Swapping residues in an antibody against a Streptomyces UTRA domain-containing protein

The target is a UTRA domain-containing protein from Streptomyces, possibly just one domain of it: MRALTQDIAIEDNAPYYLLEVTRQPGQKDEITEDVMSGAAVREAIVLELAVGTGEIEQNDPSEVVVRWTHRGQTTRSCTYSKVC

The starting antibody Fv, with its heavy chain (HC) and light chain (LC) each numbered sequentially: VH: EVQLVESGAEVKKPGASVKVSCKASGYLHFFKLVHWVRQAPGQRLEWMGWIYMGSGETKYSQKFQDRVTITRDTSASTAYMELSSLRSEDTAIYYCARGPGPEYFDEDEEPVIVIVYWGQGTLVTVSS VL: QSALTQPASVSGSPGQSITISCTGTSSNIGRYGKVSWFQQHPGKAPKLMLYDDSGLFSGVSSRFSGSKSGNTASLTISGLQAEDEADYYCSSSASGGKAVFGGGTKLTVL

This is the structural model for those sequences.
Amino acid sequence: MRALTQDIAIEDNAPYYLLEVTRQPGQKDEITEDVMSGAAVREAIVLELAVGTGEIEQNDPSEVVVRWTHRGQTTRSCTYSKVC
Amino acid sequence: EVQLVESGAEVKKPGASVKVSCKASGYLHFFKLVHWVRQAPGQRLEWMGWIYMGSGETKYSQKFQDRVTITRDTSASTAYMELSSLRSEDTAIYYCARGPGPEYFDEDEEPVIVIVYWGQGTLVTVSS
Amino acid sequence: QSALTQPASVSGSPGQSITISCTGTSSNIGRYGKVSWFQQHPGKAPKLMLYDDSGLFSGVSSRFSGSKSGNTASLTISGLQAEDEADYYCSSSASGGKAVFGGGTKLTVL
Repeated sequence: MRALTQDIAIEDNAPYYLLEVTRQPGQKDEITEDVMSGAAVREAIVLELAVGTGEIEQNDPSEVVVRWTHRGQTTRSCTYSKVC
Repeated sequence: EVQLVESGAEVKKPGASVKVSCKASGYLHFFKLVHWVRQAPGQRLEWMGWIYMGSGETKYSQKFQDRVTITRDTSASTAYMELSSLRSEDTAIYYCARGPGPEYFDEDEEPVIVIVYWGQGTLVTVSS
Repeated sequence: QSALTQPASVSGSPGQSITISCTGTSSNIGRYGKVSWFQQHPGKAPKLMLYDDSGLFSGVSSRFSGSKSGNTASLTISGLQAEDEADYYCSSSASGGKAVFGGGTKLTVL
């Protein structure tokens, strides 16, 4: 499983802020925001990368970015930023 | 984790309607499709339809499209399935389930449908 | 809408390998769908075992494996154990953004 072989830099015991942007043709962008534990973020990223064409774009303990594309255009991005 | 909790068991008479709720908790941002799947006693799973929690778009199985309505309350992270004109053969356990939204496509540009997390099921009994 | 075709039952002895088939058409498994497999014990909700034809879901034993060829998907369970006795369902995407389940297979461990 491609997504499960990557090291995810998330710190399990730290809180993370989620900013999700989802784009669909002909529709307004959907924005989702949340605060998640690092453990929950790790689990979400593992499952998210197991489905579709998602890729980790940025992988740092302070910020992880996962991006999905379709025909060369971003359809969804999730930014997980460690809460200071 | 994602957790799905359905409303309690129902007893209905033929011709009535039932509305089952499905409240979700946990990280839901990825799992925006809510499916409804039923299982009559000793029978197979039957997919009834889904709602996309983002836009409220729905898809229904052809078998159920005339009698099922799926709705949502995004502020409560809750989806509802209403089945009308109940018959005795509608006696079943009704599951809600969640999976990735339709924004994920395969190589043939069809939405990827993966059902991941399931509710506990709601028994609906239709009897006179 | 047609269910995907699964054998009604299969059986095996502890330690044996068994395979459950799931056959659809070029309008679902053969074209659109990635196949998922679910395990259901009596009185319990279904549990996702495999997705995307062969992807192992979190916490599921590597004794479970999956494959797909043409219109047919297969679930293989190696090293069969008593707790594997359950009903198994396949599912696939179908045209129009819909989903479809197989008829289910009862696995008996003798």

Every structure and outcome here comes from computation, and none from measurement.

The first variant is LC L56V, and the predicted result is a neutral change. Neither leucine nor valine at this CDR-L2 position keeps a steady contact with the target, so the smaller side chain seems to have little to lose or gain. Elsewhere, HC H29 slips away from target M36 at no clear cost. The starting design stays in place.

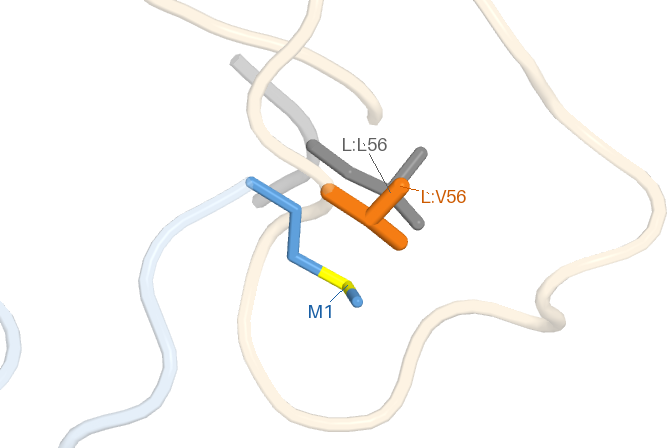
LC L56V near target M1, with the old side chain in gray, the new one in orange and target residues in blue. Only one of the repeated predictions is pictured each time, with dashes for its possible hydrogen bonds; the discussion ignores those that don't recur across predictions.

Predicted binding with HC F31V worsens. In CDR-H1, the phenylalanine rests against L47 on a target helix, while the valine variant cannot be placed on the target with confidence. Valine is hydrophobic too, but shorter and branched near the backbone, so it may lack the reach to cover that leucine. F31 stays.

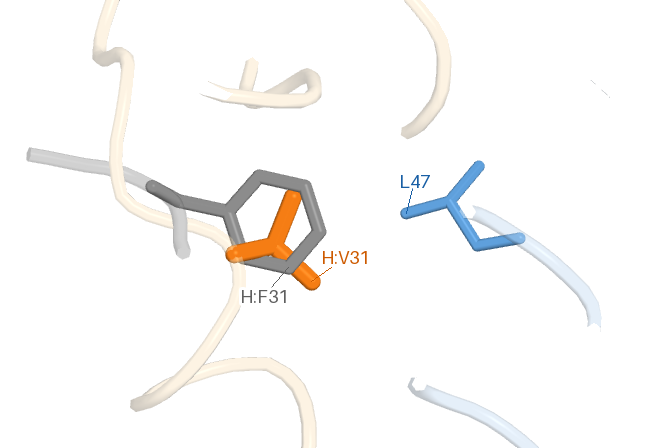
HC F31V with target L47.

The variant combining HC F30Y and HC K32Y is predicted to trail the starting design. Both positions are in CDR-H1. F30 lies against target L47, E48 and R76, and K32 makes a salt bridge to target E20 and a hydrogen bond to target T32. With the tyrosines, the model finds no reliable binding arrangement. Losing the lysine's charge is a plausible cause, but the added hydroxyl at 30 could also matter. Neither swap is kept.

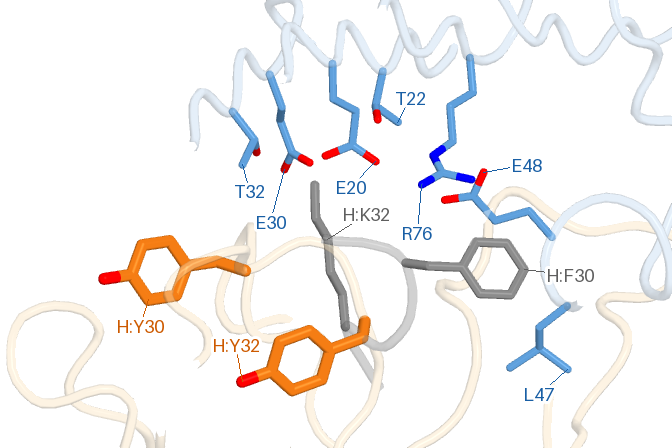
HC F30Y and K32Y laid onto the earlier design's pose, with target E20, T32, L47, E48 and R76.

Carrying HC F30D, the antibody improves in predicted binding. The aspartate gives up the ring's contact with target L47 and forms a salt bridge with target R76, which the ring could only lean on. It also sits against the like-charged target E48, but the pairing with arginine apparently outweighs that repulsion. Meanwhile, HC Y104 gains contact with target G52, and HC H29 loses it with target E20. This becomes the best design so far.

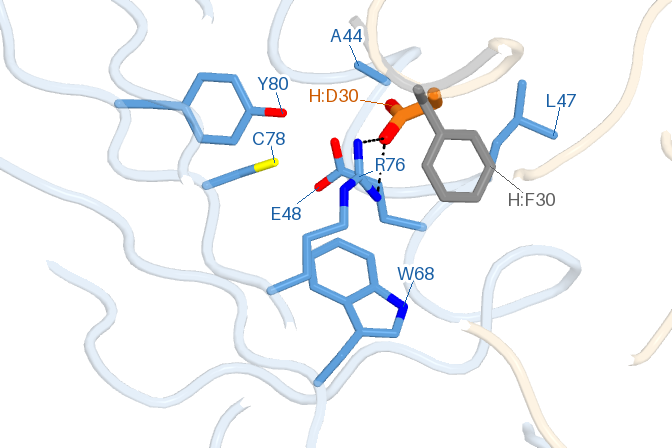
HC F30D among target L47, E48 and R76.

As a variant of that design, HC G54E is predicted to be a far weaker binder. The glycine, in CDR-H2, only grazes target E30, and with glutamate the complex becomes too uncertain to read contacts from. A negative charge beside E30 would be expected to repel it, which may explain the loss. The swap is dropped.

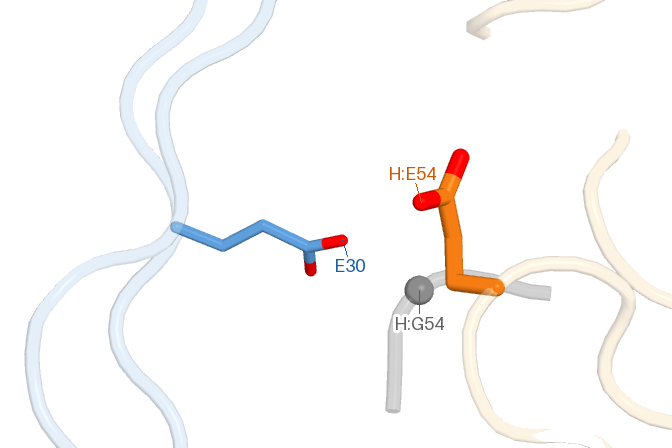
HC G54E beside target E30.

With HC H29R, predicted affinity falls sharply. This CDR-H1 histidine nestles against target L18 and M36 and hydrogen bonds to target E48 and Y80, while its backbone bonds to target R76. The arginine variant has no dependable placement. A positive charge might seem a good partner for E48, but the long side chain probably cannot fit where a compact ring serves both greasy and polar neighbors. H29 stays.

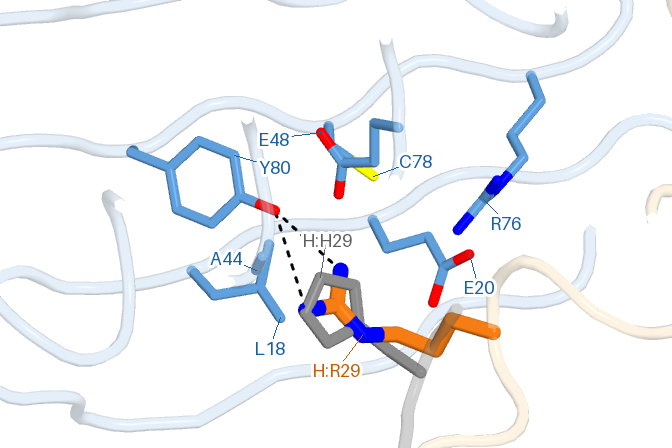
HC H29R among target L18, E48, R76 and Y80.

For HC K32F, the prediction is a large setback. In the best design so far, the lysine forms salt bridges with E20 and E30 on the target's strands. Phenylalanine offers those carboxylates neither charge nor hydrogen bonds, and the model no longer settles on a complex. Here the swap comes alone, making a clearer case that this acidic patch favors a positive partner. The lysine is retained.

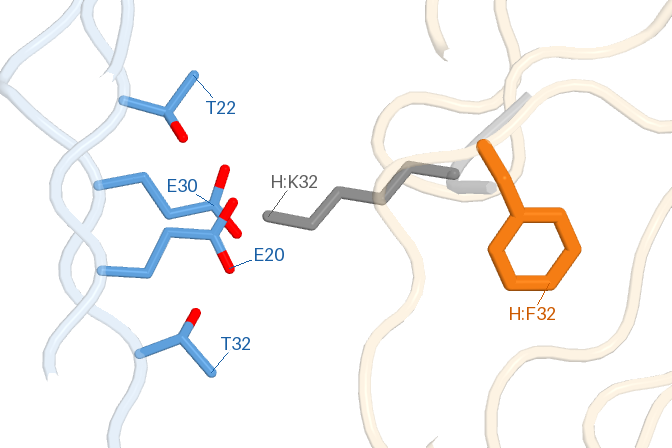
HC K32F facing target E20, T22, E30 and T32.

Predicted binding with HC E109D holds. The CDR-H3 glutamate touches target H70 and makes a salt bridge to R71 in a target loop. Aspartate does the same and adds a hydrogen bond to H70, without a clear benefit. Either length of acid seems able to reach, and the design keeps E109.

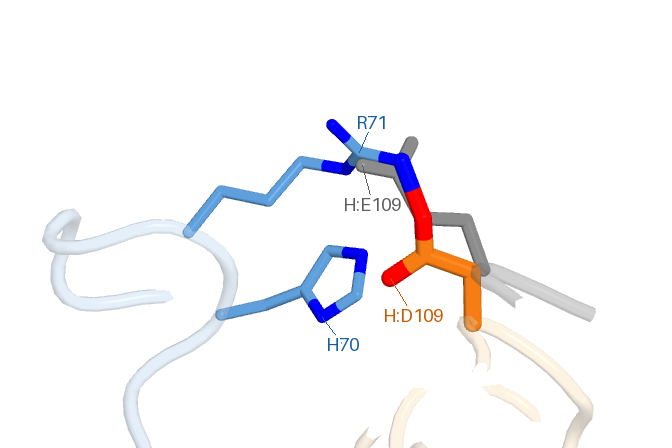
HC E109D with target H70 and R71.

The HC Y27F variant is expected to bind less well than the best design so far. The CDR-H1 tyrosine lies across target M36, E43 and A44. Phenylalanine keeps M36 and E43 but trades A44 for A40. Only a hydroxyl is removed, and it had no hydrogen bond to the target, so the contacts don't readily explain the decline. The swap is set aside.

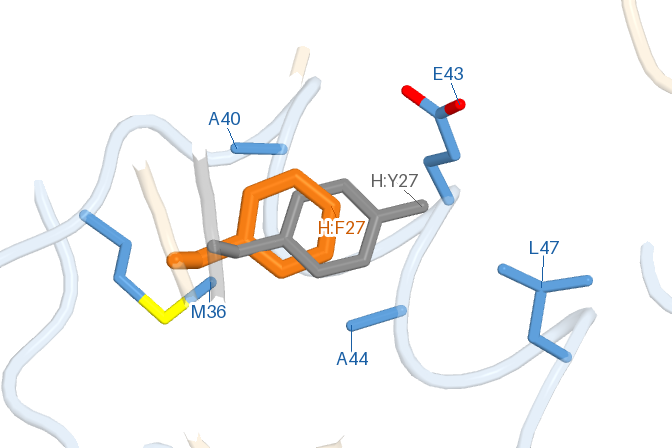
HC Y27F against target M36, A40, E43 and A44.

Carrying HC Y27T and HC K32N, the antibody is badly impaired in predicted binding, and its position on the target is uncertain. Threonine removes the ring that covered target M36, E43 and A44, while neutral asparagine cannot reproduce the salt bridges to target E20 and E30. Either change could be costly, and their effects cannot be separated. Both are discarded.

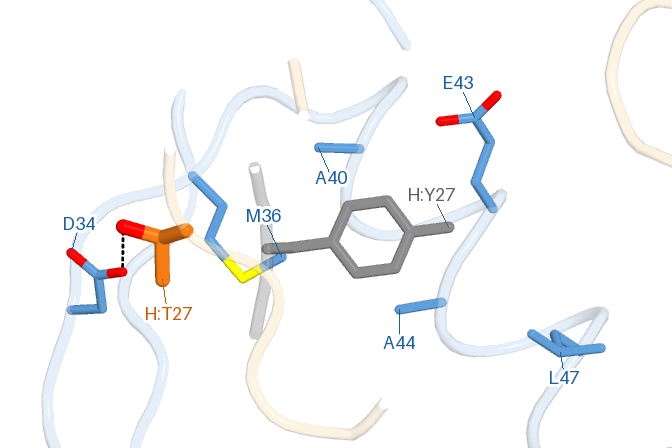
HC Y27T near target M36, E43 and A44.

The variant with HC Y27D and HC D30M is modelled as a far weaker binder, again without a trustworthy complex. Aspartate at 27 replaces the ring over target M36 with a negative charge near target E43. Methionine at 30 gives up the salt bridge to target R76. Both look like poor chemical matches, though the blame cannot be assigned to one, and neither is carried forward.

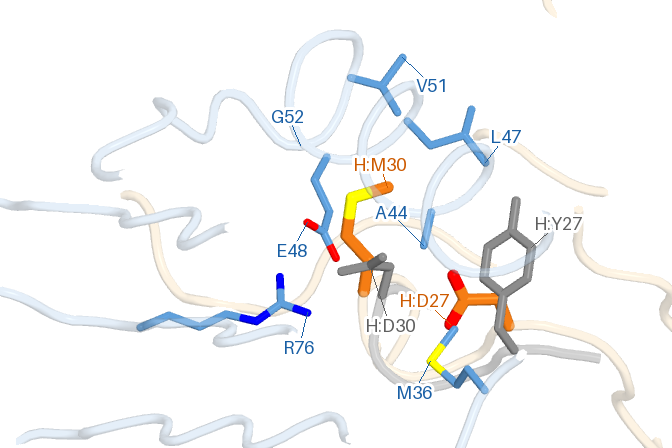
HC Y27D and D30M with target M36, A44, L47, E48 and R76.

With LC Y51M, predicted affinity rises. This framework residue touches target A50 and V51, at the end of a helix, both before and after the swap. The antibody shifts on the target, however, and LC K34 gains a hydrogen bond to the backbone of target A50. On the heavy chain, Y27, Y104 and F105 lose contact with target E43, G52 and H70, respectively. Flexible methionine may mold to the small hydrophobic patch better than a rigid ring, allowing a better overall fit. This is now the best design so far.

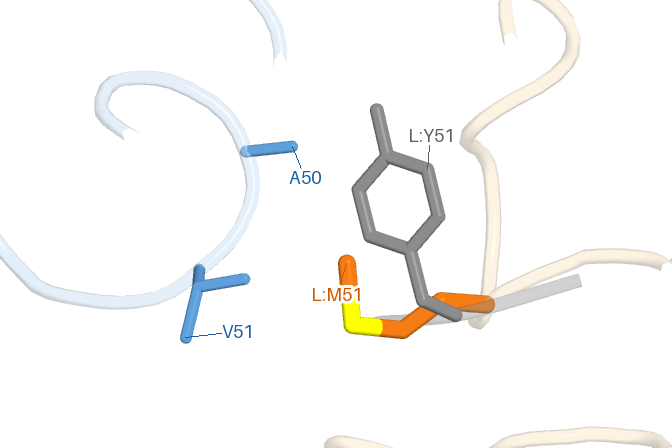
LC Y51M at target A50 and V51, with the old binder laid onto the new pose.

For HC Y52D together with LC K34S, the prediction is a large setback. Y52, in CDR-H2, only brushes target Q24 and E30, while K34, in CDR-L1, supplies the bond to the target's A50 backbone. Neither replacement holds a steady contact. The antibody shifts, pulling HC Y27 from target A40 and HC H29 from target M36. Serine may be too short, and aspartate may be repelled by E30, but neither idea is tested alone. Both swaps are dropped.

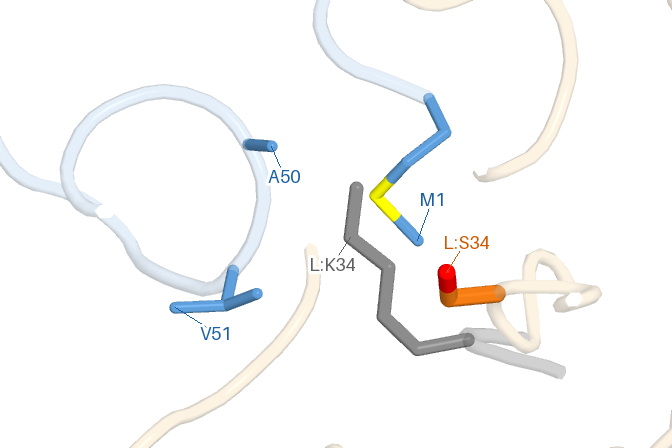
LC K34S near target A50 and V51.

Predicted binding with HC G54D worsens. Glycine's faint contact with target E30 gives way to an aspartate with no lasting target contact. Both acids have now done poorly here, which is consistent with repulsion from E30. The swap is not kept.

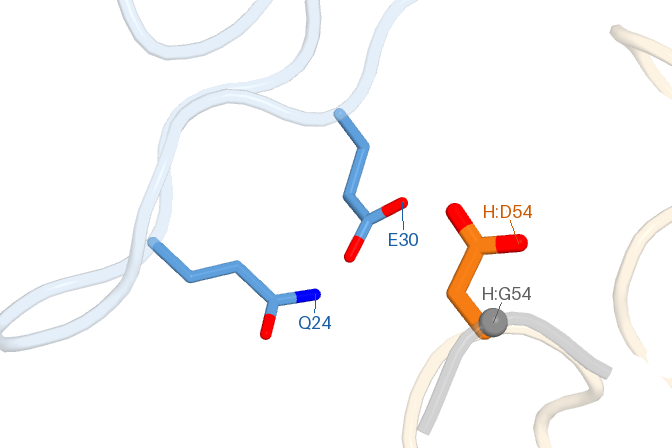
HC G54D near target Q24 and E30.

The variant pairing HC Y27H with HC G54Y far surpasses the best design so far in predicted binding. Histidine at 27 keeps the tyrosine's contact with target M36, lets go of A40 and A44, and adds a hydrogen bond to target D34. Tyrosine at 54 lays an uncharged ring against target E30. In addition, HC H29 reaches target T32, and HC K32 presses against E30, though it also comes near the like-charged target R76. Both swaps plausibly improve the fit to the target's strands, but neither can be credited alone. They go forward together as the best design so far.

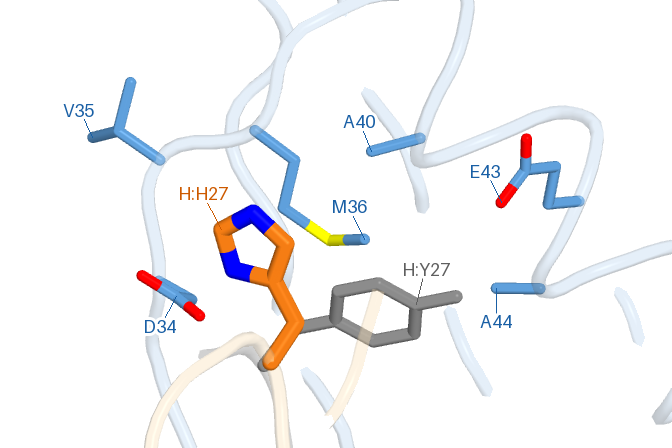
HC Y27H with target D34, M36, A40 and A44.

Carrying HC D30E, the antibody is severely impaired in predicted binding. Glutamate keeps the salt bridge to target R76 and even adds contact with target A44, but its charge now lies close to target E20 as well as E48. Elsewhere, target L47 gains contact with HC P100 and loses it with LC F57. The extra methylene probably carries the charge too far into acidic surroundings. D30 stays.

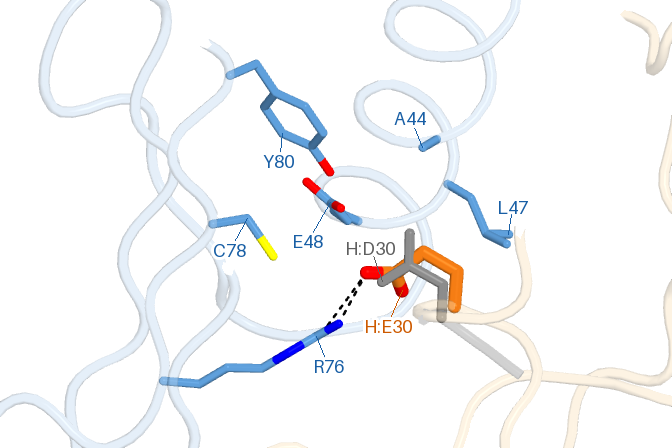
HC D30E among target A44, E48 and R76.

The best design overall carries HC Y27H, F30D and G54Y with LC Y51M. It is predicted to bind far better than the starting design, with a confidently modelled interface: VH: EVQLVESGAEVKKPGASVKVSCKASGHLHDFKLVHWVRQAPGQRLEWMGWIYMYSGETKYSQKFQDRVTITRDTSASTAYMELSSLRSEDTAIYYCARGPGPEYFDEDEEPVIVIVYWGQGTLVTVSS VL: QSALTQPASVSGSPGQSITISCTGTSSNIGRYGKVSWFQQHPGKAPKLMLMDDSGLFSGVSSRFSGSKSGNTASLTISGLQAEDEADYYCSSSASGGKAVFGGGTKLTVL

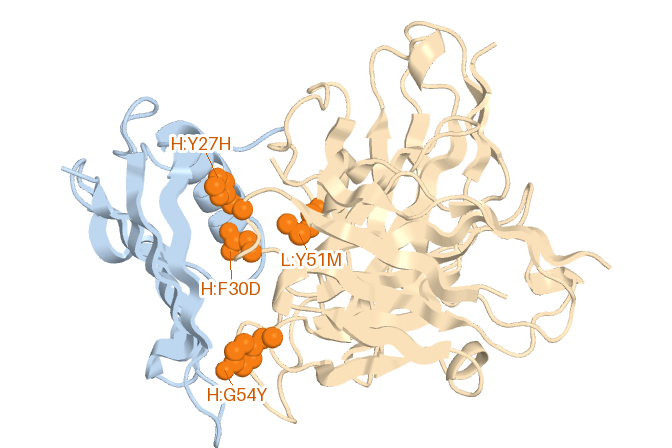
The whole final complex, with the target in pale blue, the antibody in pale orange and the side chains that differ from the start as orange spheres.

For this target, the predictions favor a closely fitted CDR-H1. They prefer histidine at HC 29 among target L18, M36, E48 and Y80, a short acid at HC 30 for target R76, a large hydrophobic ring at HC 31 for target L47, and lysine at HC 32 for target E20 and E30. Histidine at HC 27, bonding to target D34, and tyrosine at HC 54, covering target E30, are favored as a pair.

Around that core, the predictions favor methionine at LC 51 against target A50 and V51, and keeping HC Y52 and LC K34, which were only changed together. CDR-H3 meets target H70 and R71 with acidic side chains, and in the final model HC D106 supplies the salt bridge. HC 109 and LC 56 each tolerate a conservative swap in earlier designs, although L56 touches target R2, A3, L4 and V46 in the final one and may be less forgiving there.

The predictions disfavor acids at HC 54, loss of the positive charge at HC 32, arginine at HC 29, valine at HC 31 and phenylalanine at HC 27. They also disfavor a longer acid at HC 30, where the same charge on a slightly longer side chain keeps its salt bridge but meets more of the target's own acids.